# Designing a minibinder for a Malikia chagasin-domain protein

The target is the proteinase inhibitor I42 chagasin domain-containing protein from Malikia.

Target sequence: MPKTYTREQARIGVRAGEQFTVELESNPTTGYQWQPDFDPAALRLVGRDFSLARAAAGAAMAVGGGGIERFRFESLAAGTSRLSFAYQRAWEPGVRDQAQFEINAAG

Starting binder: QEILDEMRRRFPTAESLLREVDRAAREDPEFARKAEVPAEELRRLAKQPLDDEESRAQFAFYRTQLFGLLAAYEQRERRRRQ

Co-folded model of the target and the binder:
């Protein structure tokens, strides 16, 4: 299972060839969704999905459509690269929120 | 917001939306690349009953993503024709 990182864990250590997951809070009913930006020589986006937020006791408490966007990446090469996310609507200029991660991949 | 309402009116079913997505993807490589995953996921979800809240939320997520990509594609097309 790939290790999962949140925006509070912005430094990600992996090995080349290893997969990892980033989770970001999202409410897509308004048209805002996270958009990743990364060097395709360093990372490959291998999966993307959405799930409803869960309450601490495991009950589903998704009011208003809030939840978690998950992005699964594969590290392609050793080195350091930046993975950025913009929370935006695809048809409008402007960004509502941002998150950044530093990826350190060992060879 | 009003663009999402318009898209819901224009494309009331997954079939109608995916038909337009497929057409746009044949004409625009940038659109095709960005739409590939959400279209694949929406197609998969459309083949099964959406009888739990999680599945319905995922269907809405990918549908909204495709609505946004189509809106952006249509804006690019309008600029090209002006």
């Amino acid at each position: 299972m790939p290790k999962t990182y949140t925006r509070e864990q912005a430094r990600i250590g992996v090995r080349a060839g290893e997969q990892f997951t980033v989770e970001l809070e999202s409410n897509p009913t308004t048209g805002y969704q996270w958009q990743p930006d990364f060097d395709p020589a360093a990372l490959r986006l291998v999966g993307r999905d959405f799930s409803l937020a869960r309450a601490a006791a495991g009950a589903a408490m998704a009011v208003g459509g809030g939840g978690i966007e998950r992005f699964r990446f594969e590290s392609l090469a050793a080195g350091t690269s930046r993975l950025s996310f913009a929370y935006q609507r695809a048809w409008e200029p402007g960004v509502r929120d941002q998150a950044q991660f530093e990826i350190n991949a060992a060879g | 917001q009003e663009i999402l309402d318009e898209m819901r009116r224009r494309f009331p079913t997954a079939e109608s939306l995916l038909r337009e997505v497929d057409r746009a993807a044949r004409e625009d490589p940038e659109f095709a690349r960005k739409a590939e995953v959400p279209a694949e996921e929406l197609r998969r979800l459309a083949k099964q009953p959406l009888d739990d809240e999680e599945s319905r939320a995922q269907f809405a997520f990918y549908r909204t993503q495709l609505f946004g990509l189509l809106a952006a594609y249509e804006q690019r097309e309008r600029r090209r024709r002006q």

Every structure and binding effect described here is computed rather than measured.

## Glutamine in place of Glu54

Q: The binder's Glu54, in helix 4, touches target Ser51 and hydrogen-bonds to the backbone of target Leu52. Would glutamine hurt the binder's grip?

A: No, predicted binding holds steady, and the starting design remains the current lead. Glutamine keeps both contacts and also rests against Leu52, suggesting that the charge is dispensable.

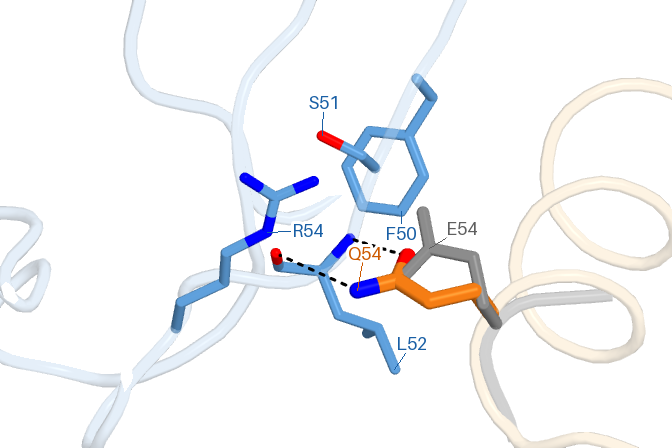
Glutamine (orange, new) in place of Glu54 (gray, old), with target Phe50, Ser51, Leu52 and Arg54 (blue). Dashes in these pictures mark polar contacts in a single prediction; some don't hold up in repeat predictions, and the text doesn't count them.

## Valine in place of Ile3

Q: Binder Ile3, in helix 1, leans on target Trp91. Which direction does binding move with valine?

A: Nowhere; the prediction stays flat, and isoleucine stays. Valine still reaches Trp91, so the extra carbon seems unnecessary.

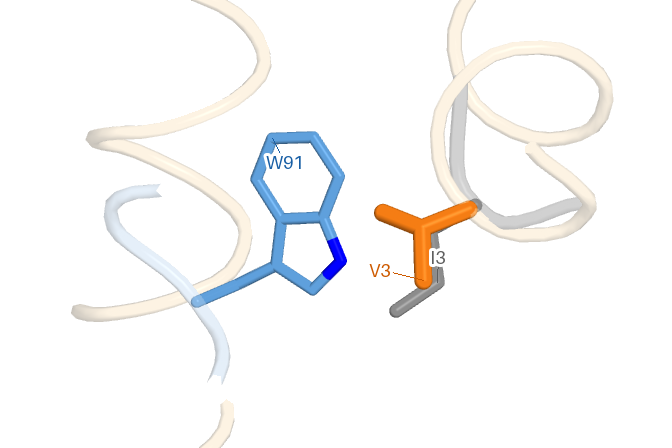
Valine in place of Ile3, with target Trp91.

## Methionine in place of Ala57, leucine in place of Phe61

Q: In binder helix 4, Ala57 touches target Leu52. Binder Phe61 sits among target Pro28, Gln33, Phe50 and Glu69, its backbone hydrogen-bonded to Gln33. Say whether these replacements raise binding.

A: They don't; predicted binding falls sharply, and both are dropped. The candidate cannot be placed reliably on the target, so contacts cannot show which replacement is responsible.

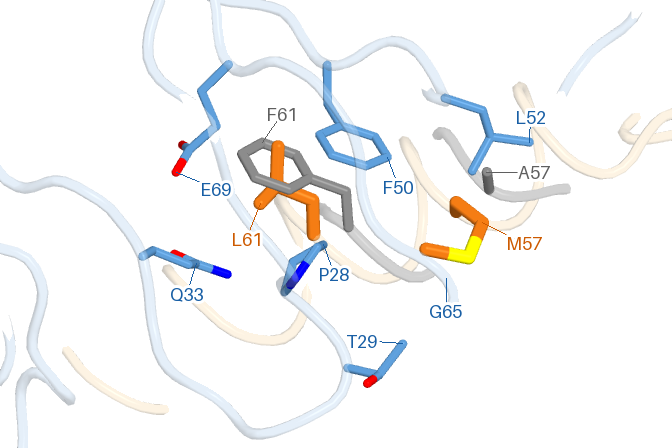
Methionine in place of Ala57 and leucine in place of Phe61, with target Pro28, Gln33, Phe50 and Leu52.

## Isoleucine in place of Val37

Q: Binder Val37, in helix 3, has no consistent contact with the target. Is binding preserved with isoleucine?

A: Preserved and improved, the prediction says, making this the current lead. Ile37 reaches target Leu45 and Gly47, while binder Ala57, Phe61 and Tyr62 gain contacts with target Phe50, Asp49 and Arg48, respectively. The added carbon probably helps seat the binder along this strand.

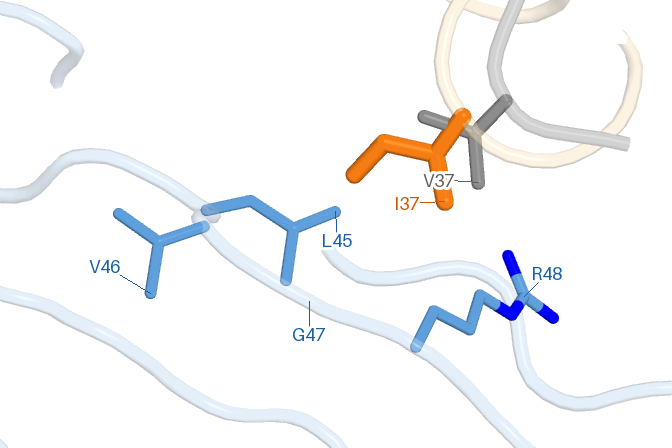
Isoleucine in place of Val37, with target Leu45 through Arg48.

## Methionine in place of Gln1, phenylalanine of Leu4, leucine of Ile37, arginine of Gln75

Q: Binder Gln1 grazes target Arg89, Leu4 meets target Thr30 and Trp91, and Ile37 meets target Leu45 and Gly47. Binder Gln75, in helix 4, touches Trp91 and hydrogen-bonds to its backbone. Are these replacements likely to harm binding?

A: Yes, a large loss is predicted, and none is kept. Met1 contacts Arg89 and Arg75 retains only the hydrogen bond, while Phe4 disengages and Leu37 merely brushes the strand. Loosening at both patches may explain the loss, though no single replacement can be blamed.

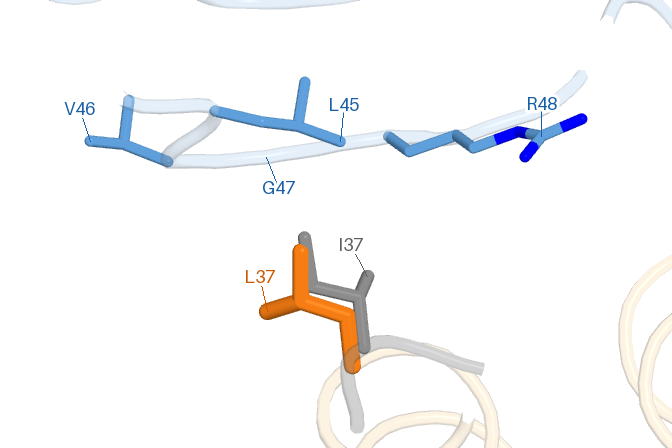
Leucine in place of Ile37, with target Leu45 through Arg48.

## Methionine in place of Ile37, isoleucine in place of Gln58

Q: Binder Ile37 lies against target Leu45 and Gly47, and Gln58, in helix 4, hydrogen-bonds to the backbone of target Phe50. Would this candidate hurt the binder's grip?

A: Yes, it is predicted to weaken binding and is set aside. Met37 shifts to target Arg48, and Ile58 touches Phe50 with a side chain that cannot hydrogen-bond. Either change could be costly.

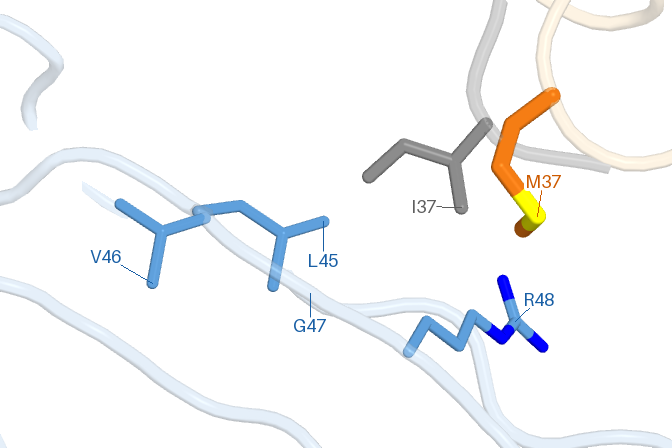
Methionine in place of Ile37, with target Leu45 through Arg48.

## Serine in place of Glu2, phenylalanine of Leu4, glutamate of Asp5, valine of Ala39

Q: Among these binder residues in helices 1 and 3, only Leu4 steadily touches the target, at Thr30 and Trp91. Which direction does binding move?

A: Downward in the prediction, so the current lead stands. Phe4 keeps only Trp91, the other replacements make no lasting contact, and binder Ala71 and Gln75 lose their packing against Trp91. The larger ring may crowd this patch, but its effect is not isolated.

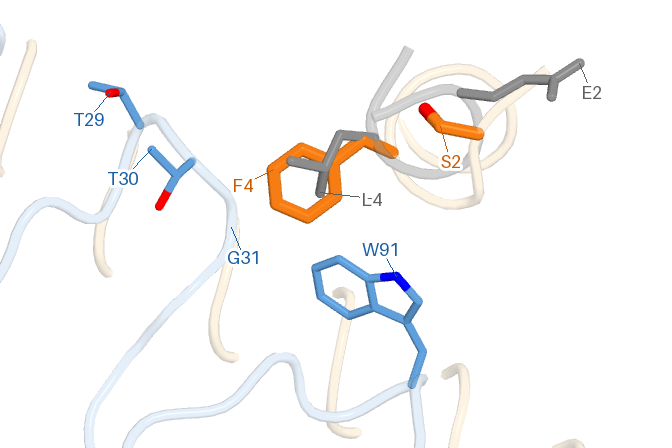
Phenylalanine in place of Leu4 and serine in place of Glu2, with target Thr30 and Trp91.

## Tyrosine in place of Gln1

Q: Gln1, in the binder's opening loop, only skims target Arg89. Say whether tyrosine raises binding.

A: It doesn't; it lowers predicted binding and is discarded. Tyrosine finds no stable partner, and so small a contact change does not explain the decline.

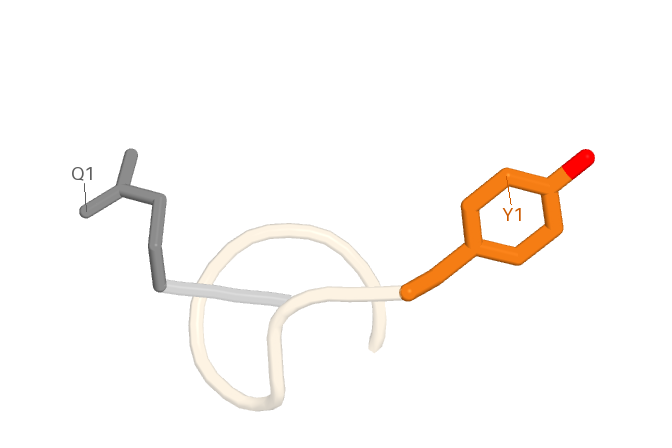
Tyrosine in place of Gln1, with the old binder overlaid on the new pose and no target residue near enough to draw.

## Leucine in place of Phe61

Q: Binder Phe61 now nestles among target Pro28, Gln33, Arg48, Asp49, Phe50 and Glu69. Is binding preserved with leucine alone?

A: No, predicted binding is greatly reduced, and phenylalanine stays. Again no dependable bound arrangement emerges, so leucine could by itself account for the earlier paired loss. It is hydrophobic, but this site appears to need the broad, flat ring.

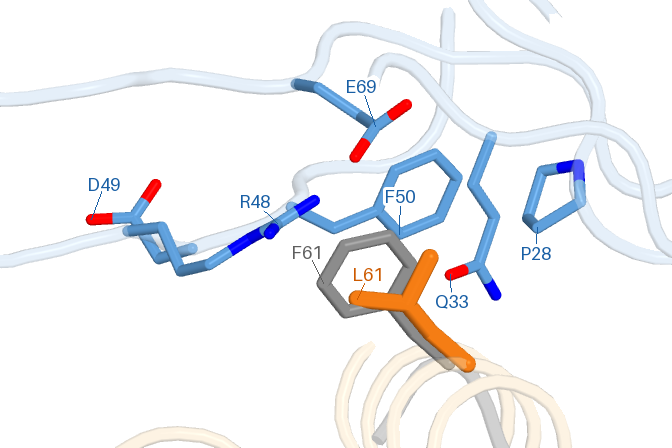
Leucine in place of Phe61, with target Pro28, Gln33, Phe50 and Glu69.

## Valine in place of Ile3, isoleucine in place of Thr64

Q: Binder Ile3 contacts target Trp91, while Thr64, in helix 4, lightly brushes target Pro28, Gly31 and Gln33. Is this pair likely to be harmful?

A: No, it is predicted to be beneficial, and both join the current lead. Val3 keeps Trp91, Ile64 settles against target Thr29, and binder Gln65 gains a hydrogen bond to Gln33. Since valine alone was neutral earlier, the larger, nonpolar Ile64 probably supplies the gain.

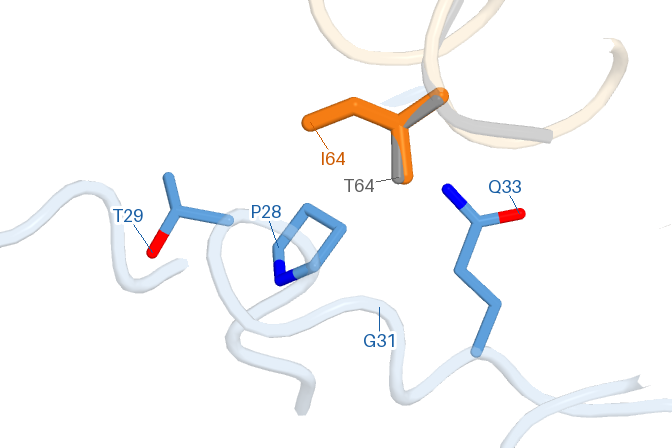
Isoleucine in place of Thr64, with target Pro28, Thr29, Gly31 and Gln33.

## Glutamine in place of Glu54, glutamate of Arg63 and Gln65, leucine of Phe67

Q: In binder helix 4, Glu54 engages target Ser51 and Leu52, while Gln65 touches target Arg48 and hydrogen-bonds to target Gln33. Binder Arg63 and Phe67 lack steady contacts. Would this candidate hurt the binder's grip?

A: No, it improves predicted binding, and all four replacements carry forward. Gln54 adds packing against Leu52. Glu65 forms a salt bridge with positively charged Arg48, and its backbone bonds to Gln33. The charge pairing may help, but indirect effects from Glu63 or Leu67 are also possible.

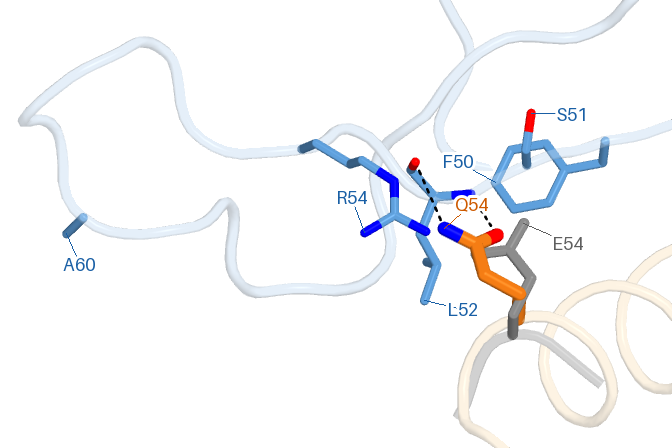
Glutamine in place of Glu54, with target Phe50, Ser51 and Leu52.

## Arginine in place of Gln1, valine in place of Ala72

Q: Binder Gln1 grazes target Thr29, Thr30 and Arg89, and Ala72, in helix 4, touches target Ala90. Which direction does binding move?

A: Nowhere; computed binding stays level, and neither is adopted. Arg1 only skims Arg89 and Val72 still meets Ala90, so the larger side chains apparently add little.

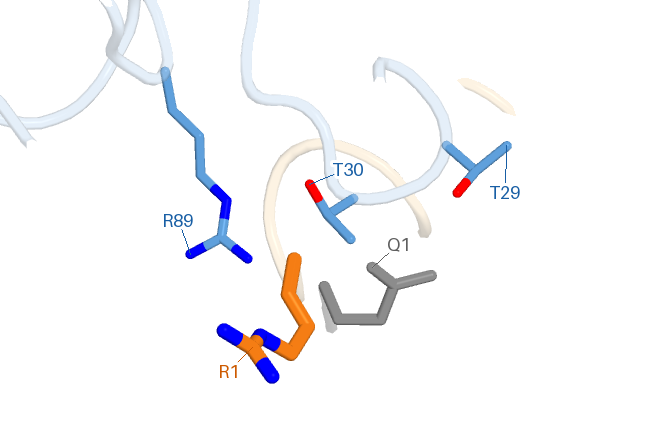
Arginine in place of Gln1, with target Thr29, Thr30 and Arg89.

## Phenylalanine in place of Val3, aspartate in place of Ala57

Q: Binder Val3 touches target Trp91, and binder Ala57 lies against target Phe50 and Leu52. Say whether these replacements raise binding.

A: They don't; predicted binding drops steeply, and both are rejected. Each keeps its partners, but binder Gln54 loses its hydrogen bond to Leu52 and binder Ala71 leaves Trp91. A charge against hydrophobic side chains, extra bulk beside Trp91, or both could be responsible.

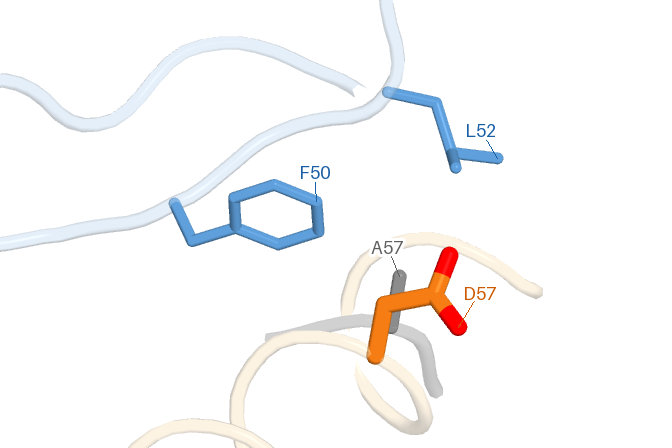
Aspartate in place of Ala57, with target Phe50 and Leu52.

## Leucine in place of Arg8, phenylalanine in place of Gln58

Q: Binder Arg8, in helix 1, just reaches target Thr29, and binder Gln58 hydrogen-bonds to the backbone of target Phe50. Is binding preserved?

A: No, it is much reduced in the prediction, and the current lead stands. Leu8 has no steady partner, and Phe58 trades the hydrogen bond for packing against target Asp49 and Phe50. Binder Tyr62 loses its packing along that strand. As with Ile58, the missing bond is a suspect, though neither replacement was tried alone.

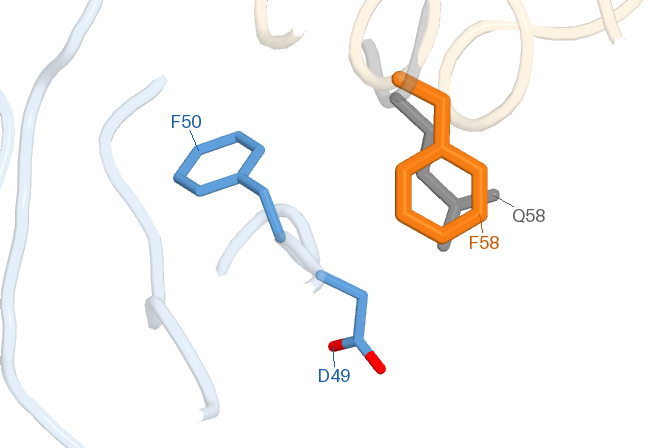
Phenylalanine in place of Gln58, with target Asp49 and Phe50.

## Glutamine in place of Glu53 and Glu65

Q: In binder helix 4, Glu53 touches target Leu52 and Glu65 pairs with target Arg48. Is removing both charges likely to be harmful?

A: No, the predicted effect is neutral, and the glutamates stay. Gln53 adds target Met61, while Gln65 touches Arg48 and hydrogen-bonds to target Gln33. The salt bridge therefore looks dispensable, unless Gln53 offsets its loss.

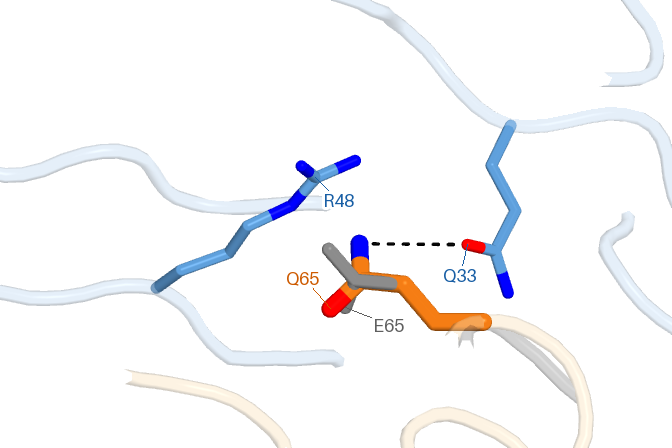
Glutamine in place of Glu65, with target Gln33 and Arg48.

## Tyrosine in place of Leu4

Q: Binder Leu4, in helix 1, rests against target Trp91. Would tyrosine hurt the binder's grip?

A: Yes, modelled binding weakens, so leucine stays. Tyr4 still touches Trp91, but binder Ala71 and Ala72 lose target Trp91 and Ala90, respectively. The ring may hold helix 4 away, consistent with both phenylalanine candidates at this position, which also lost the Ala71 contact.

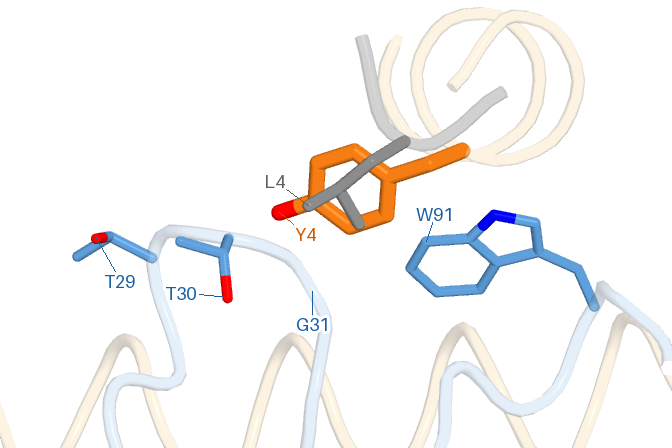
Tyrosine in place of Leu4, with target Thr29, Thr30, Gly31 and Trp91.

## Isoleucine in place of Phe61

Q: Binder Phe61 contacts target Pro28, Gln33, Arg48, Phe50 and Glu69. Which direction does binding move with isoleucine?

A: Far downward in the prediction, and phenylalanine is retained. Ile61 keeps the backbone hydrogen bond to Gln33 but lies against only Pro28 and Phe50. Like leucine, it seems unable to fill the ring's space.

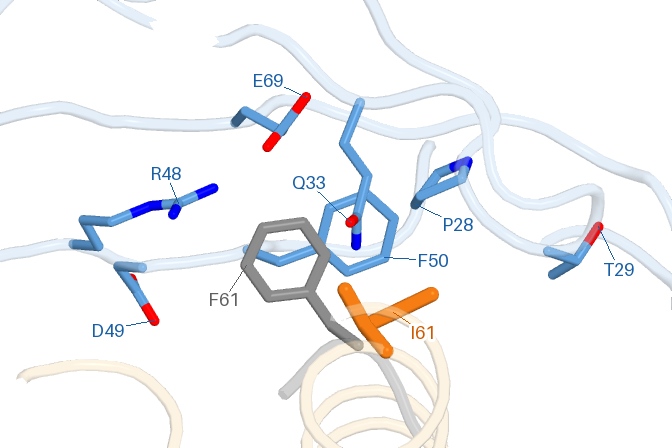
Isoleucine in place of Phe61, with target Pro28, Gln33, Arg48, Phe50 and Glu69.

## Isoleucine in place of Ala71

Q: Binder Ala71, in helix 4, touches target Trp91. Say whether isoleucine raises binding.

A: It doesn't; predicted binding is flat, and alanine stays. Ile71 keeps Trp91 while binder Ala72 loses target Ala90, so the bulk seems tolerated without net benefit.

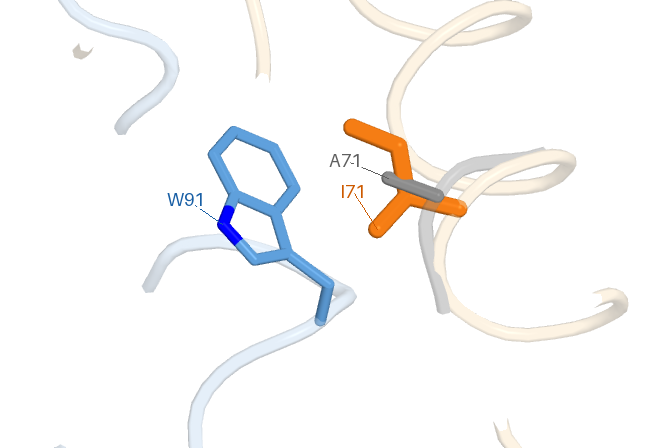
Isoleucine in place of Ala71, with target Trp91.

## Aspartate in place of Gly68, histidine in place of Leu69

Q: In binder helix 4, Gly68 brushes target Ala90 and Trp91, and Leu69 grazes Ala90. Is binding preserved in this candidate?

A: No, predicted binding is reduced, and neither is kept. Asp68 contacts both target residues and hydrogen-bonds to Ala90's backbone, while His69 skims target Gln35 and Ala90. Binder Leu4 loses Trp91. That loss, or partial burial of a charge, may outweigh the new bond; the two replacements' effects cannot be separated.

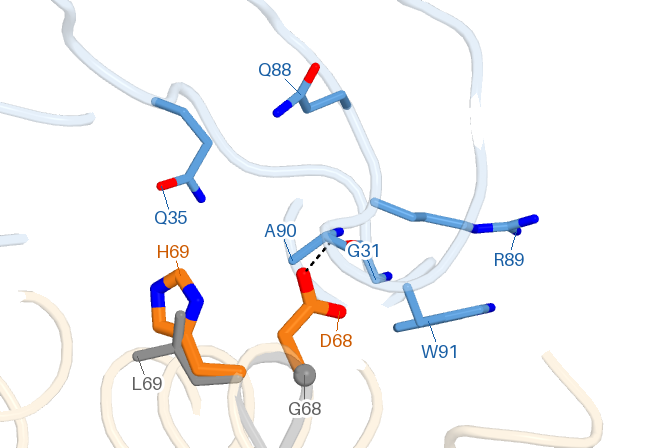
Aspartate in place of Gly68 and histidine in place of Leu69, with target Gln35, Ala90 and Trp91.

## The final design

The best design carries Val3, Ile37, Gln54, Glu63, Ile64, Glu65 and Leu67. It is predicted to bind far better than the start, with a confidently modelled interface.

Final binder: QEVLDEMRRRFPTAESLLREVDRAAREDPEFARKAEIPAEELRRLAKQPLDDEQSRAQFAFYEIELLGLLAAYEQRERRRRQ

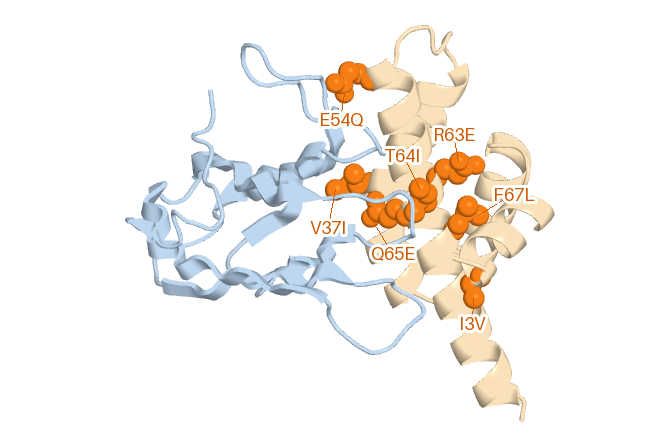
The final complex, with the target pale blue, the binder pale orange and side chains that differ from the start as orange spheres.

## What this target wants from a binder

The predictions favor an interface carried by binder helix 4, with an aromatic ring at position 61 against target Pro28, Gln33, Arg48, Phe50 and Glu69. They also favor isoleucine at binder position 37, reaching target Leu45, and probably at 64, reaching target Thr29.

Along the target strand from Arg48 to Leu52, the favored design makes hydrogen bonds to the backbone through binder Gln54, Gln58 and Tyr62, and keeps a small alanine at 57. Either glutamate or glutamine appears to serve at binder positions 54 and 65. Around target Trp91, the predictions favor aliphatic binder side chains: valine or isoleucine at 3, leucine at 4, and alanine or isoleucine at 71.

The clearest predicted liabilities in the binder are leucine or isoleucine at 61 and tyrosine at 1 or 4. Combined replacements suggest, less firmly, avoiding phenylalanine at 3 or 4, leucine or methionine at 37, aspartate at 57, nonpolar residues at 58, and aspartate at 68 together with histidine at 69.